Side-chain changes in a nanobody against a sporulation protein

The target was a sporulation protein, or possibly one domain of it, with this sequence: MTESIAELLAGLQVQRVRAGTGLRLELSGSVTVLVDSDFRLLAAGGVEHFYPQLGTGVSGGLAVLTGSRLTGAAVSPAGGLELAFDSGRRLVVPPDTAEHPWQIIGPDGPLFTAEPGGYLTG

The site combined a helix near the target's N-terminus, neighbouring strands, and a loop and strand near its C-terminus. The binder was a nanobody (VHH) that started from this sequence: QVQLQESGGGLVQAGGSLRLSCTTSGFTTNKYFISWFRQAPGEEREFVGRILAVIGLTRYADSVKGRFTISRDNAKNTFYLQMNSLKTEDTAVYYCAALELLSDERYWGQGTQVTVSS

Modelled complex:
Amino acid sequence: MTESIAELLAGLQVQRVRAGTGLRLELSGSVTVLVDSDFRLLAAGGVEHFYPQLGTGVSGGLAVLTGSRLTGAAVSPAGGLELAFDSGRRLVVPPDTAEHPWQIIGPDGPLFTAEPGGYLTG
Amino acid sequence: QVQLQESGGGLVQAGGSLRLSCTTSGFTTNKYFISWFRQAPGEEREFVGRILAVIGLTRYADSVKGRFTISRDNAKNTFYLQMNSLKTEDTAVYYCAALELLSDERYWGQGTQVTVSS
């Protein structure tokens, strides 16, 4: 399952970044990564923390992802998601016990959904 | 150069079964979706189901879930839509379509008619 996510995402390009009450990374191939919980963006200059459920807008630091390509993805045993980009940046979504921290959506509906407690459903 | 060709359509009685084929060529990676859509006269095109070739993950519209199954042959060049317990409402032209994930290229077959008689 987690190896399948890496195989799916590697090489896809970020076409659009939307941020509001959650993060939406729209990738090539009509694949979208949704993040509905807290996450971090790691870069050479430091770590930027994002808290979408507090209702704060998050746009400036995330816009840099547009046009980059994913080089890797990993799902931790606890159900967290980590994305690596060709810029050297990494997006880290810790696991969440209360809601769906992240999802991967295909052109015709969900592909993977992170469930509370670290389970993945499709 | 990706090409898709549907076959296997025809006339079948309600309650019967039919298997459609989508023969593919020209893919250079496994990073693509194969989807089935259908369109009845006077209706908009409706999603039926899809398979993500890279990992074999399938998804179906609620209207066909439990009755239709998408599979792939061992040679990996043909995808099947197995349609069981057919209803007159399943009458439509069925299309296979592909979406290549790295290029965003879309490809369509020409369609095959399925007619379910009462």

All structures and binding outcomes described here were computed rather than measured. Residues are numbered sequentially along each chain, not by an antibody scheme. Every change was made in the binder, and each trial was built on and compared with the best design up to that point, called the reference.

Trial 1 made the change F33G in CDR1, where the phenylalanine had rested against target P107 and L111. With F33G, predicted binding held about steady, and the starting design remained the reference. The glycine made no lasting target contact. Binder L52 traded target L8 for L111, while binder R50 lost its hydrogen bond to the target P110 backbone and binder R59 left target G109. The shift of L52 may have partly made up for the missing ring.

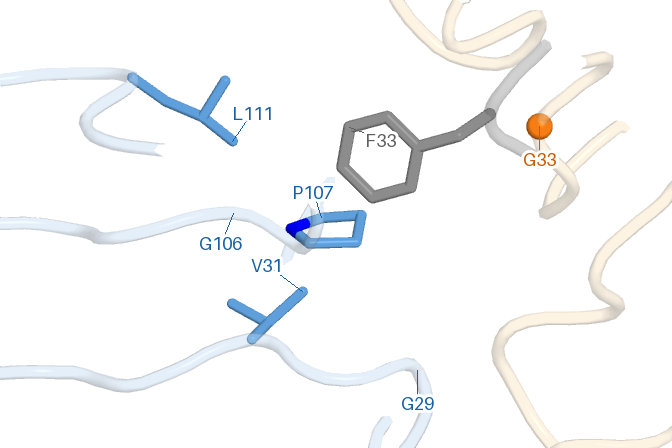
F33G is shown near target G29, V31, G106, P107 and L111, with the old side chain in gray, the new in orange and target residues in blue. These views use one predicted model apiece and draw its polar contacts as dashes; the description keeps to bonds found in a majority of the models.

Trial 2 made L101I in CDR3. The leucine had lain against target G29 and V31, with its backbone hydrogen-bonded to target S28 and G29. The verdict on L101I was reduced predicted binding, and the change was dropped. The variant could not be placed reliably on the target. Isoleucine branches next to the backbone, which may have been awkward where the main chain itself bonded to the target.

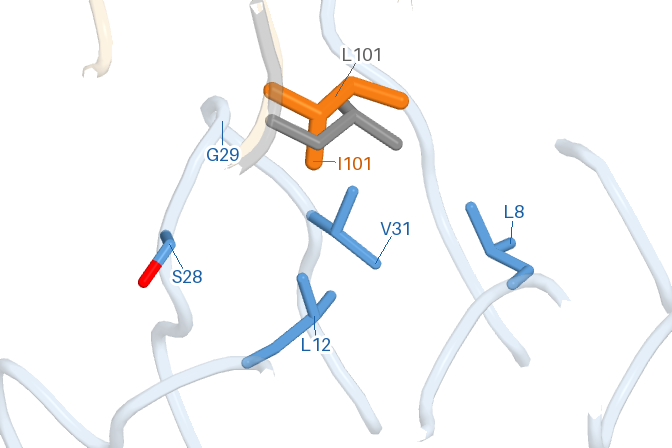
L101I is shown with target L8, L12, S28, G29 and V31.

Trial 3 made L99Q at a CDR3 position that had touched target G29 and P107. The L99Q form of the binder was predicted to grip the target more tightly and became the reference. Glutamine kept the same partners. Elsewhere, binder F37, R50 and L101 gained packing against target D108, L111 and L8, respectively, while binder I55, L57 and R59 lost it against target F112, L111 and G109. A polar amide may have suited the backbone around these loops better than leucine, though its own contacts did not explain the gain.

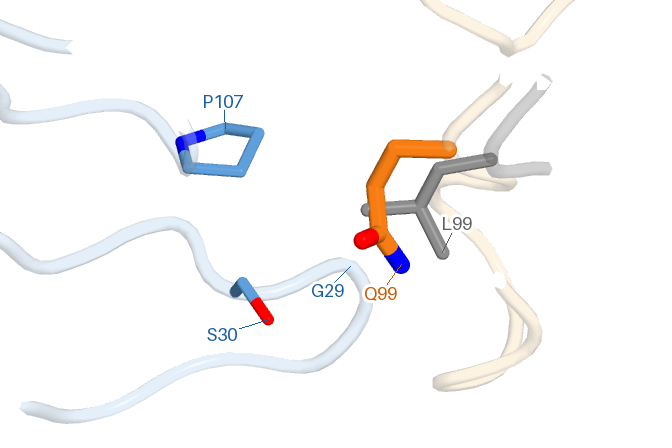
L99Q is shown with target G29, S30 and P107.

Trial 4 made D104H in CDR3, where the aspartate had hydrogen-bonded to target Q15 and the target G29 backbone. Following D104H, predicted binding was reduced, so the aspartate stayed. Histidine still bonded to target Q15 and leaned on target Q15 and S28, but the bond to G29 was gone. The added packing apparently did not repay that loss.

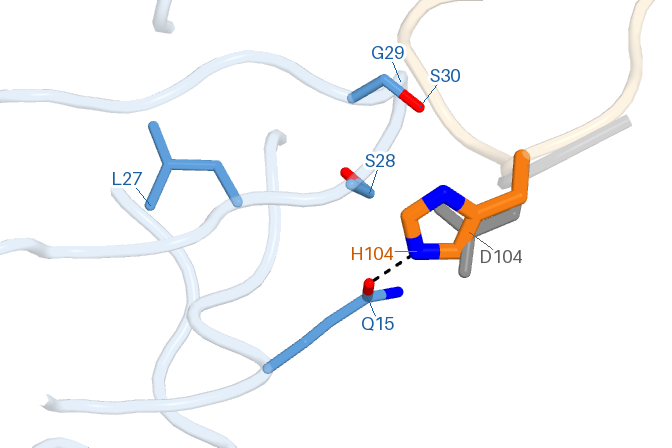
D104H is shown with target Q15, L27, S28, G29 and S30.

Trial 5 made S35V in CDR1, replacing a serine that had hydrogen-bonded to target D108. With S35V, modelled binding weakened sharply, and the change was discarded. No dependable bound arrangement emerged. Valine has no hydroxyl, so it probably put a nonpolar group beside a carboxylate that needed a hydrogen-bond donor.

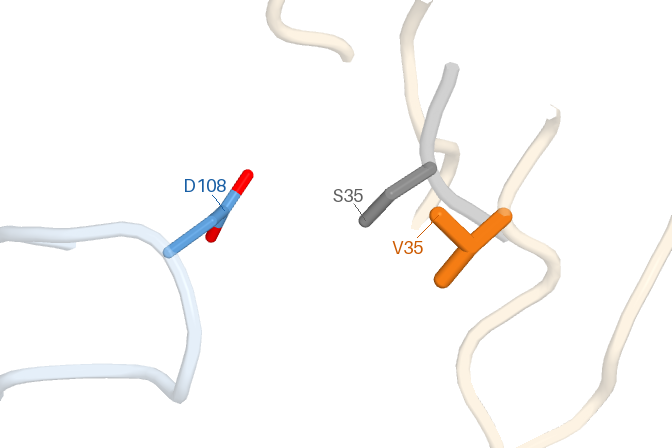
S35V is shown with target D108.

Trial 6 combined L52M in CDR2 with S103H and R106E in CDR3. Binder L52 had touched target L8, binder S103 had shared a main-chain hydrogen bond with target G29, and binder R106 had formed a salt bridge with target D108. The verdict on this set was greatly reduced predicted binding, and none of it was kept. The binder's position became uncertain. Charge reversal beside target D108 was a plausible cause, but no change was tested alone.

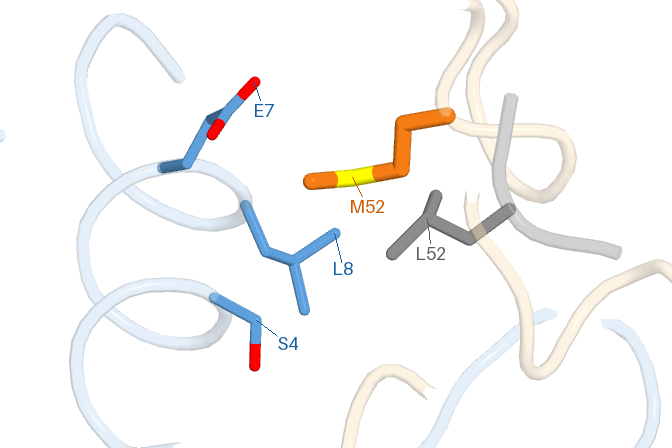
L52M is shown with target S4, E7 and L8.

Trial 7 made I55F in CDR2, where the isoleucine had sat against S4 and E7 of the target helix. The I55F form was predicted to grip the target less tightly, and the reference stood. The ring kept those partners and also reached target E3, but binder K31 lost its hydrogen bond to the target L8 backbone. The added bulk may have disturbed how the binder met the helix.

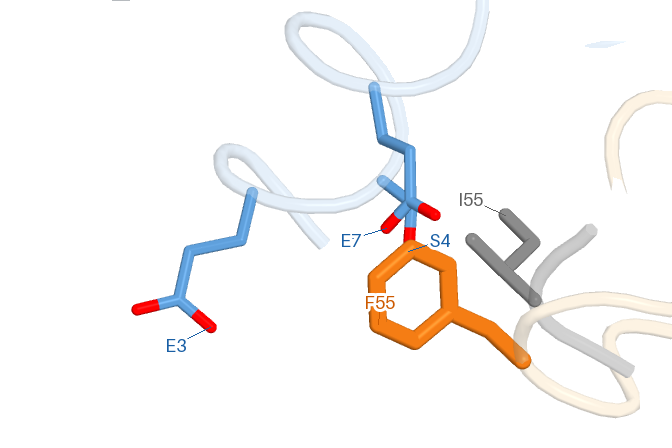
I55F is shown with target E3, S4 and E7.

Trial 8 combined T29S in CDR1 with R50S and I55F in CDR2. Binder T29 had made no lasting contact, binder R50 had bonded to the target P110 backbone and touched target L111, and binder I55 had met target S4 and E7. Following these changes, predicted binding was greatly enhanced, and all three entered the reference.

Neither serine held a steady target contact, and F55 again touched target E3, S4 and E7. Binder R59 took over the bond to the target P110 backbone and gained contact with target G109, while binder L101 moved its packing from target L8 to G29. Because I55F alone had been unfavourable, the gain presumably depended on one or both serines, perhaps together with the ring. Removing R50 may have made room for R59, but no variant isolated that effect.

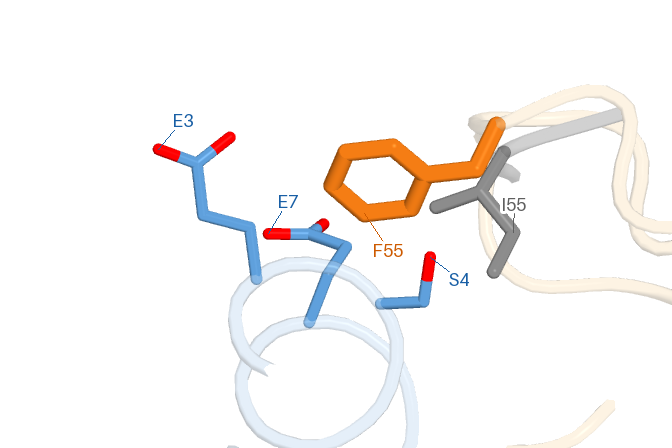
I55F, one of the combined changes, is shown with target E3, S4 and E7.

Trial 9 made L52Y in CDR2, where the leucine had touched target L8. With L52Y, computed binding improved, and this design became the reference. Tyrosine packed against target E7 and L8 and hydrogen-bonded to E7. Binder K31 gained a salt bridge to target E7, and binder L57 and R59 reached target L111, although binder F55 left target E3 and E7. Tyrosine probably suited this stretch of helix by offering a ring to the leucine and a hydroxyl to the glutamate.

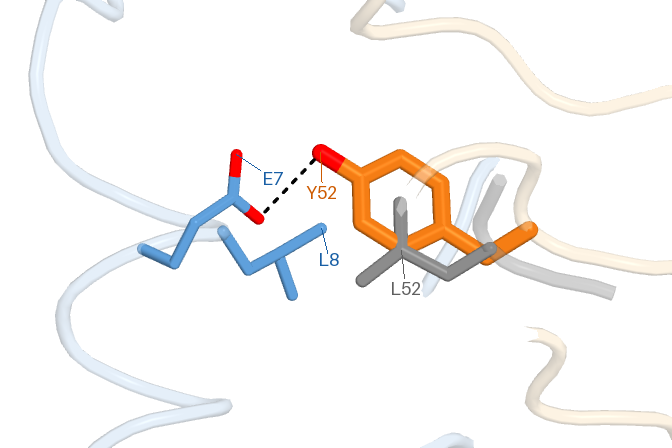
L52Y is shown with target E7 and L8.

Trial 10 combined F33P, F55M and L101S. Binder F33 had touched target L8, P107 and L111, and binder F55 had touched target S4. Binder L101 had lain against target G29 and bonded through its backbone to target S28. The verdict on the combination was much weaker predicted binding, and it was set aside. There was no trustworthy model of the complex. Proline may have distorted CDR1 and serine would have removed nonpolar surface from CDR3, but the effects could not be separated.

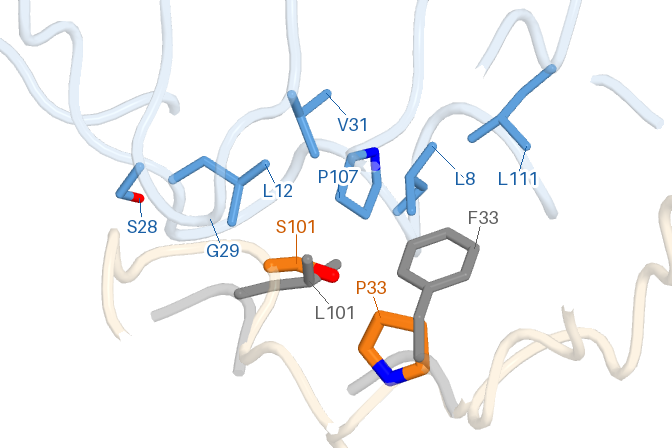
L101S and F33P are laid onto the earlier design's pose, with target L8, L12, S28, G29, V31, P107 and L111.

Trial 11 made R59N in CDR2. The arginine had bonded to the backbone of target D108 and P110 and stretched along target G109, P110 and L111. The R59N form was predicted to grip the target about as tightly, so the reference kept its arginine. Asparagine only grazed target P110 and L111. The contacts did not explain why this cost so little, and the arginine may have contributed less than its reach suggested.

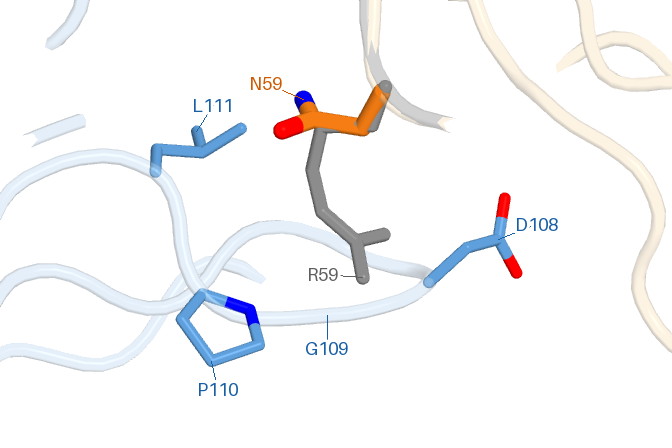
R59N is shown with target D108, G109, P110 and L111.

Trial 12 made K31H in CDR1. The lysine had formed a salt bridge with target E7 and hydrogen bonds to the backbone of target E7 and L8. Following K31H, predicted binding was greatly reduced, and lysine was retained. The variant found no well-defined place on the target. Histidine is shorter and mostly uncharged, so it probably could not serve both the glutamate and the carbonyls at the end of the helix.

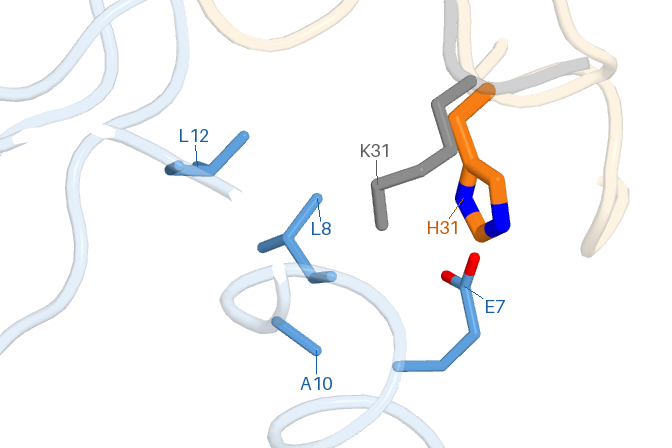
K31H is laid onto the earlier design's pose, with target E7, L8, A10 and L12.

Trial 13 combined F33P, S35D and L57I. Binder F33 had touched target L8, P107 and L111, binder S35 had bonded to target D108, and binder L57 had covered target L111 and F112. With these changes, modelled binding weakened greatly, and none was carried forward. The bound geometry was unresolved. An aspartate could have repelled target D108, and the proline could have strained CDR1, but the trial did not single out a cause.

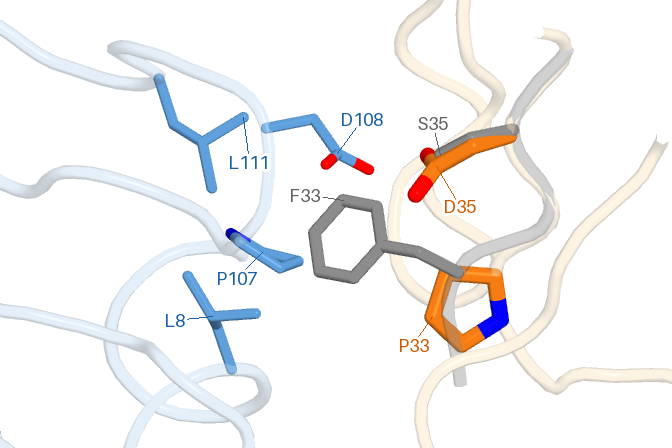
F33P and S35D are laid onto the earlier design's pose, with target L8, P107, D108 and L111.

Trial 14 made L101V, replacing the leucine that had touched target G29 and bonded through its backbone to target S28. The verdict on L101V was greatly reduced predicted binding, and leucine stayed. Valine touched target L12 and G29, and its backbone bonded to G29 instead of S28. Binder K31 lost its bond to the target L8 backbone, and binder Y52 and L102 lost their packing against target E7 and G11, respectively. Together with L101I, this suggested that branching next to the backbone fitted poorly here.

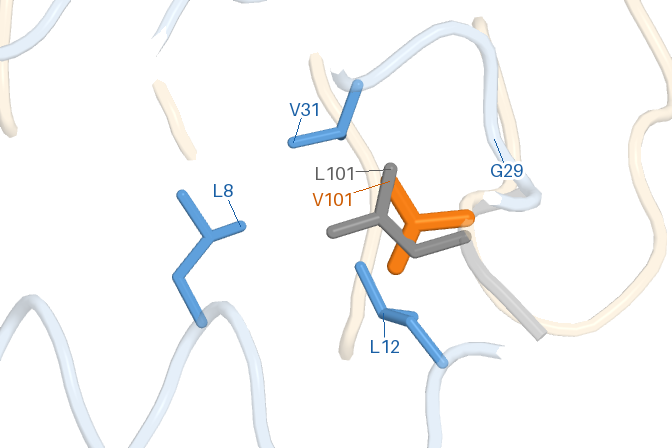
L101V is shown with target L8, L12, G29 and V31.

Trial 15 made R59Y, replacing the arginine that had run along target G109 to L111 and bonded to the backbone of target D108 and P110. The R59Y form was predicted to grip the target far less tightly and was not kept. Tyrosine bonded to the target D108 backbone and touched target D108, G109 and L111, but lost P110. Binder Y52 also stopped packing against target E7. Since asparagine had been tolerated without the backbone bonds, the rigid, bulky ring was a likelier cause than the missing bond.

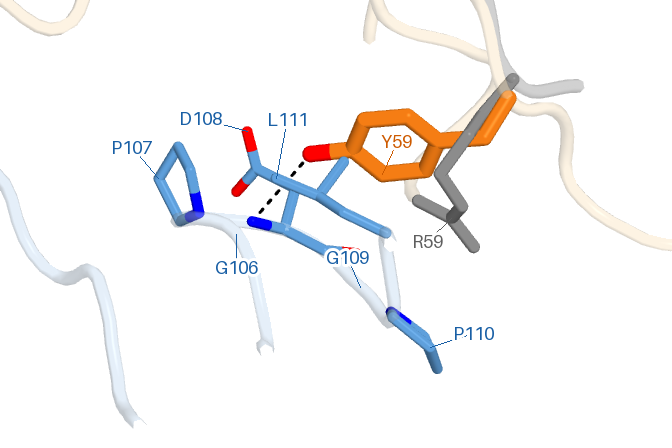
R59Y is shown with target G106, P107, D108, G109, P110 and L111.

Trial 16 made L102I in CDR3, where the leucine had rested on target G11. Following L102I, predicted binding was enhanced, and the change was kept. Isoleucine still touched target G11, while neighbouring binder L101 gained packing against target L12 and a main-chain hydrogen bond with target G29. The benefit was probably indirect, with the branched side chain settling CDR3 against the target.

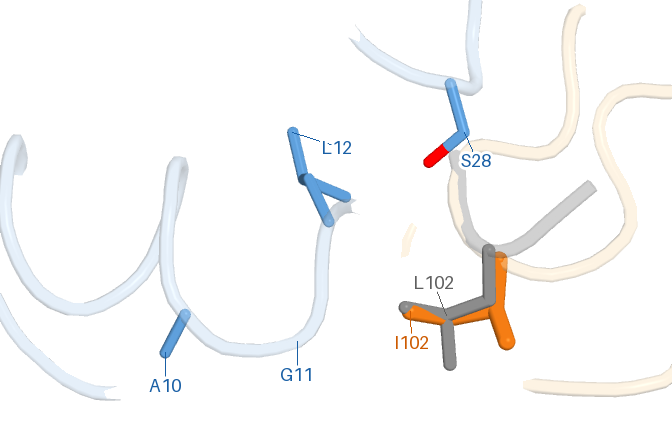
L102I is shown with target A10, G11, L12 and S28.

The design from trial 16 was the best overall, carrying T29S, R50S, L52Y, I55F, L99Q and L102I. It was predicted to bind far better than the starting design, and its interface was modelled with confidence. Its sequence was: QVQLQESGGGLVQAGGSLRLSCTTSGFTSNKYFISWFRQAPGEEREFVGSIYAVFGLTRYADSVKGRFTISRDNAKNTFYLQMNSLKTEDTAVYYCAAQELISDERYWGQGTQVTVSS

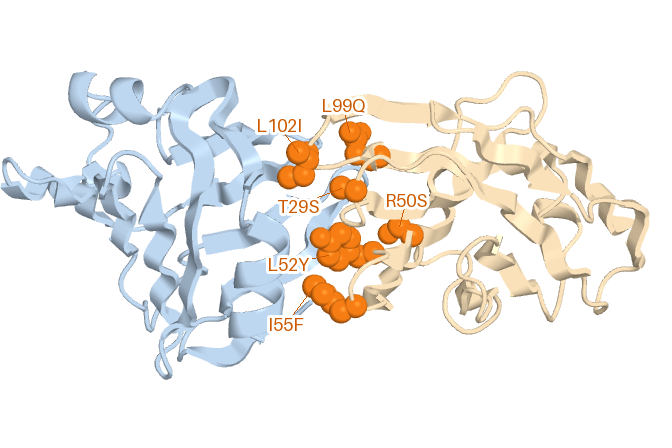
The final complex is shown with the target in pale blue, the binder in pale orange and side chains that differ from the start as orange spheres.

At the target helix, the predictions favoured a long, positive lysine at binder position 31 and a tyrosine at 52, both engaging target E7 and L8. Around target D108 they favoured a small hydrogen-bond donor at binder position 35, accompanied by binder F37, F47 and the R106 salt bridge. Binder F33 and L57 covered the nonpolar patch of target P107, L111 and F112, although the ring at 33 was dispensable in the starting design. Binder S29, S50 and F55 were favoured only as a set.

In CDR3, around target G29, the predictions favoured glutamine at binder position 99, leucine at 101 with its backbone bonded to the target, isoleucine at 102 over target G11, and aspartate at 104 bridging target Q15 and G29. They disfavoured isoleucine or valine at binder position 101, histidine at 31 or 104, valine at 35, and tyrosine at 59, where arginine or asparagine served about equally. Acidic residues facing target D108 and proline at binder position 33 also looked worth avoiding, though that evidence came only from combined changes.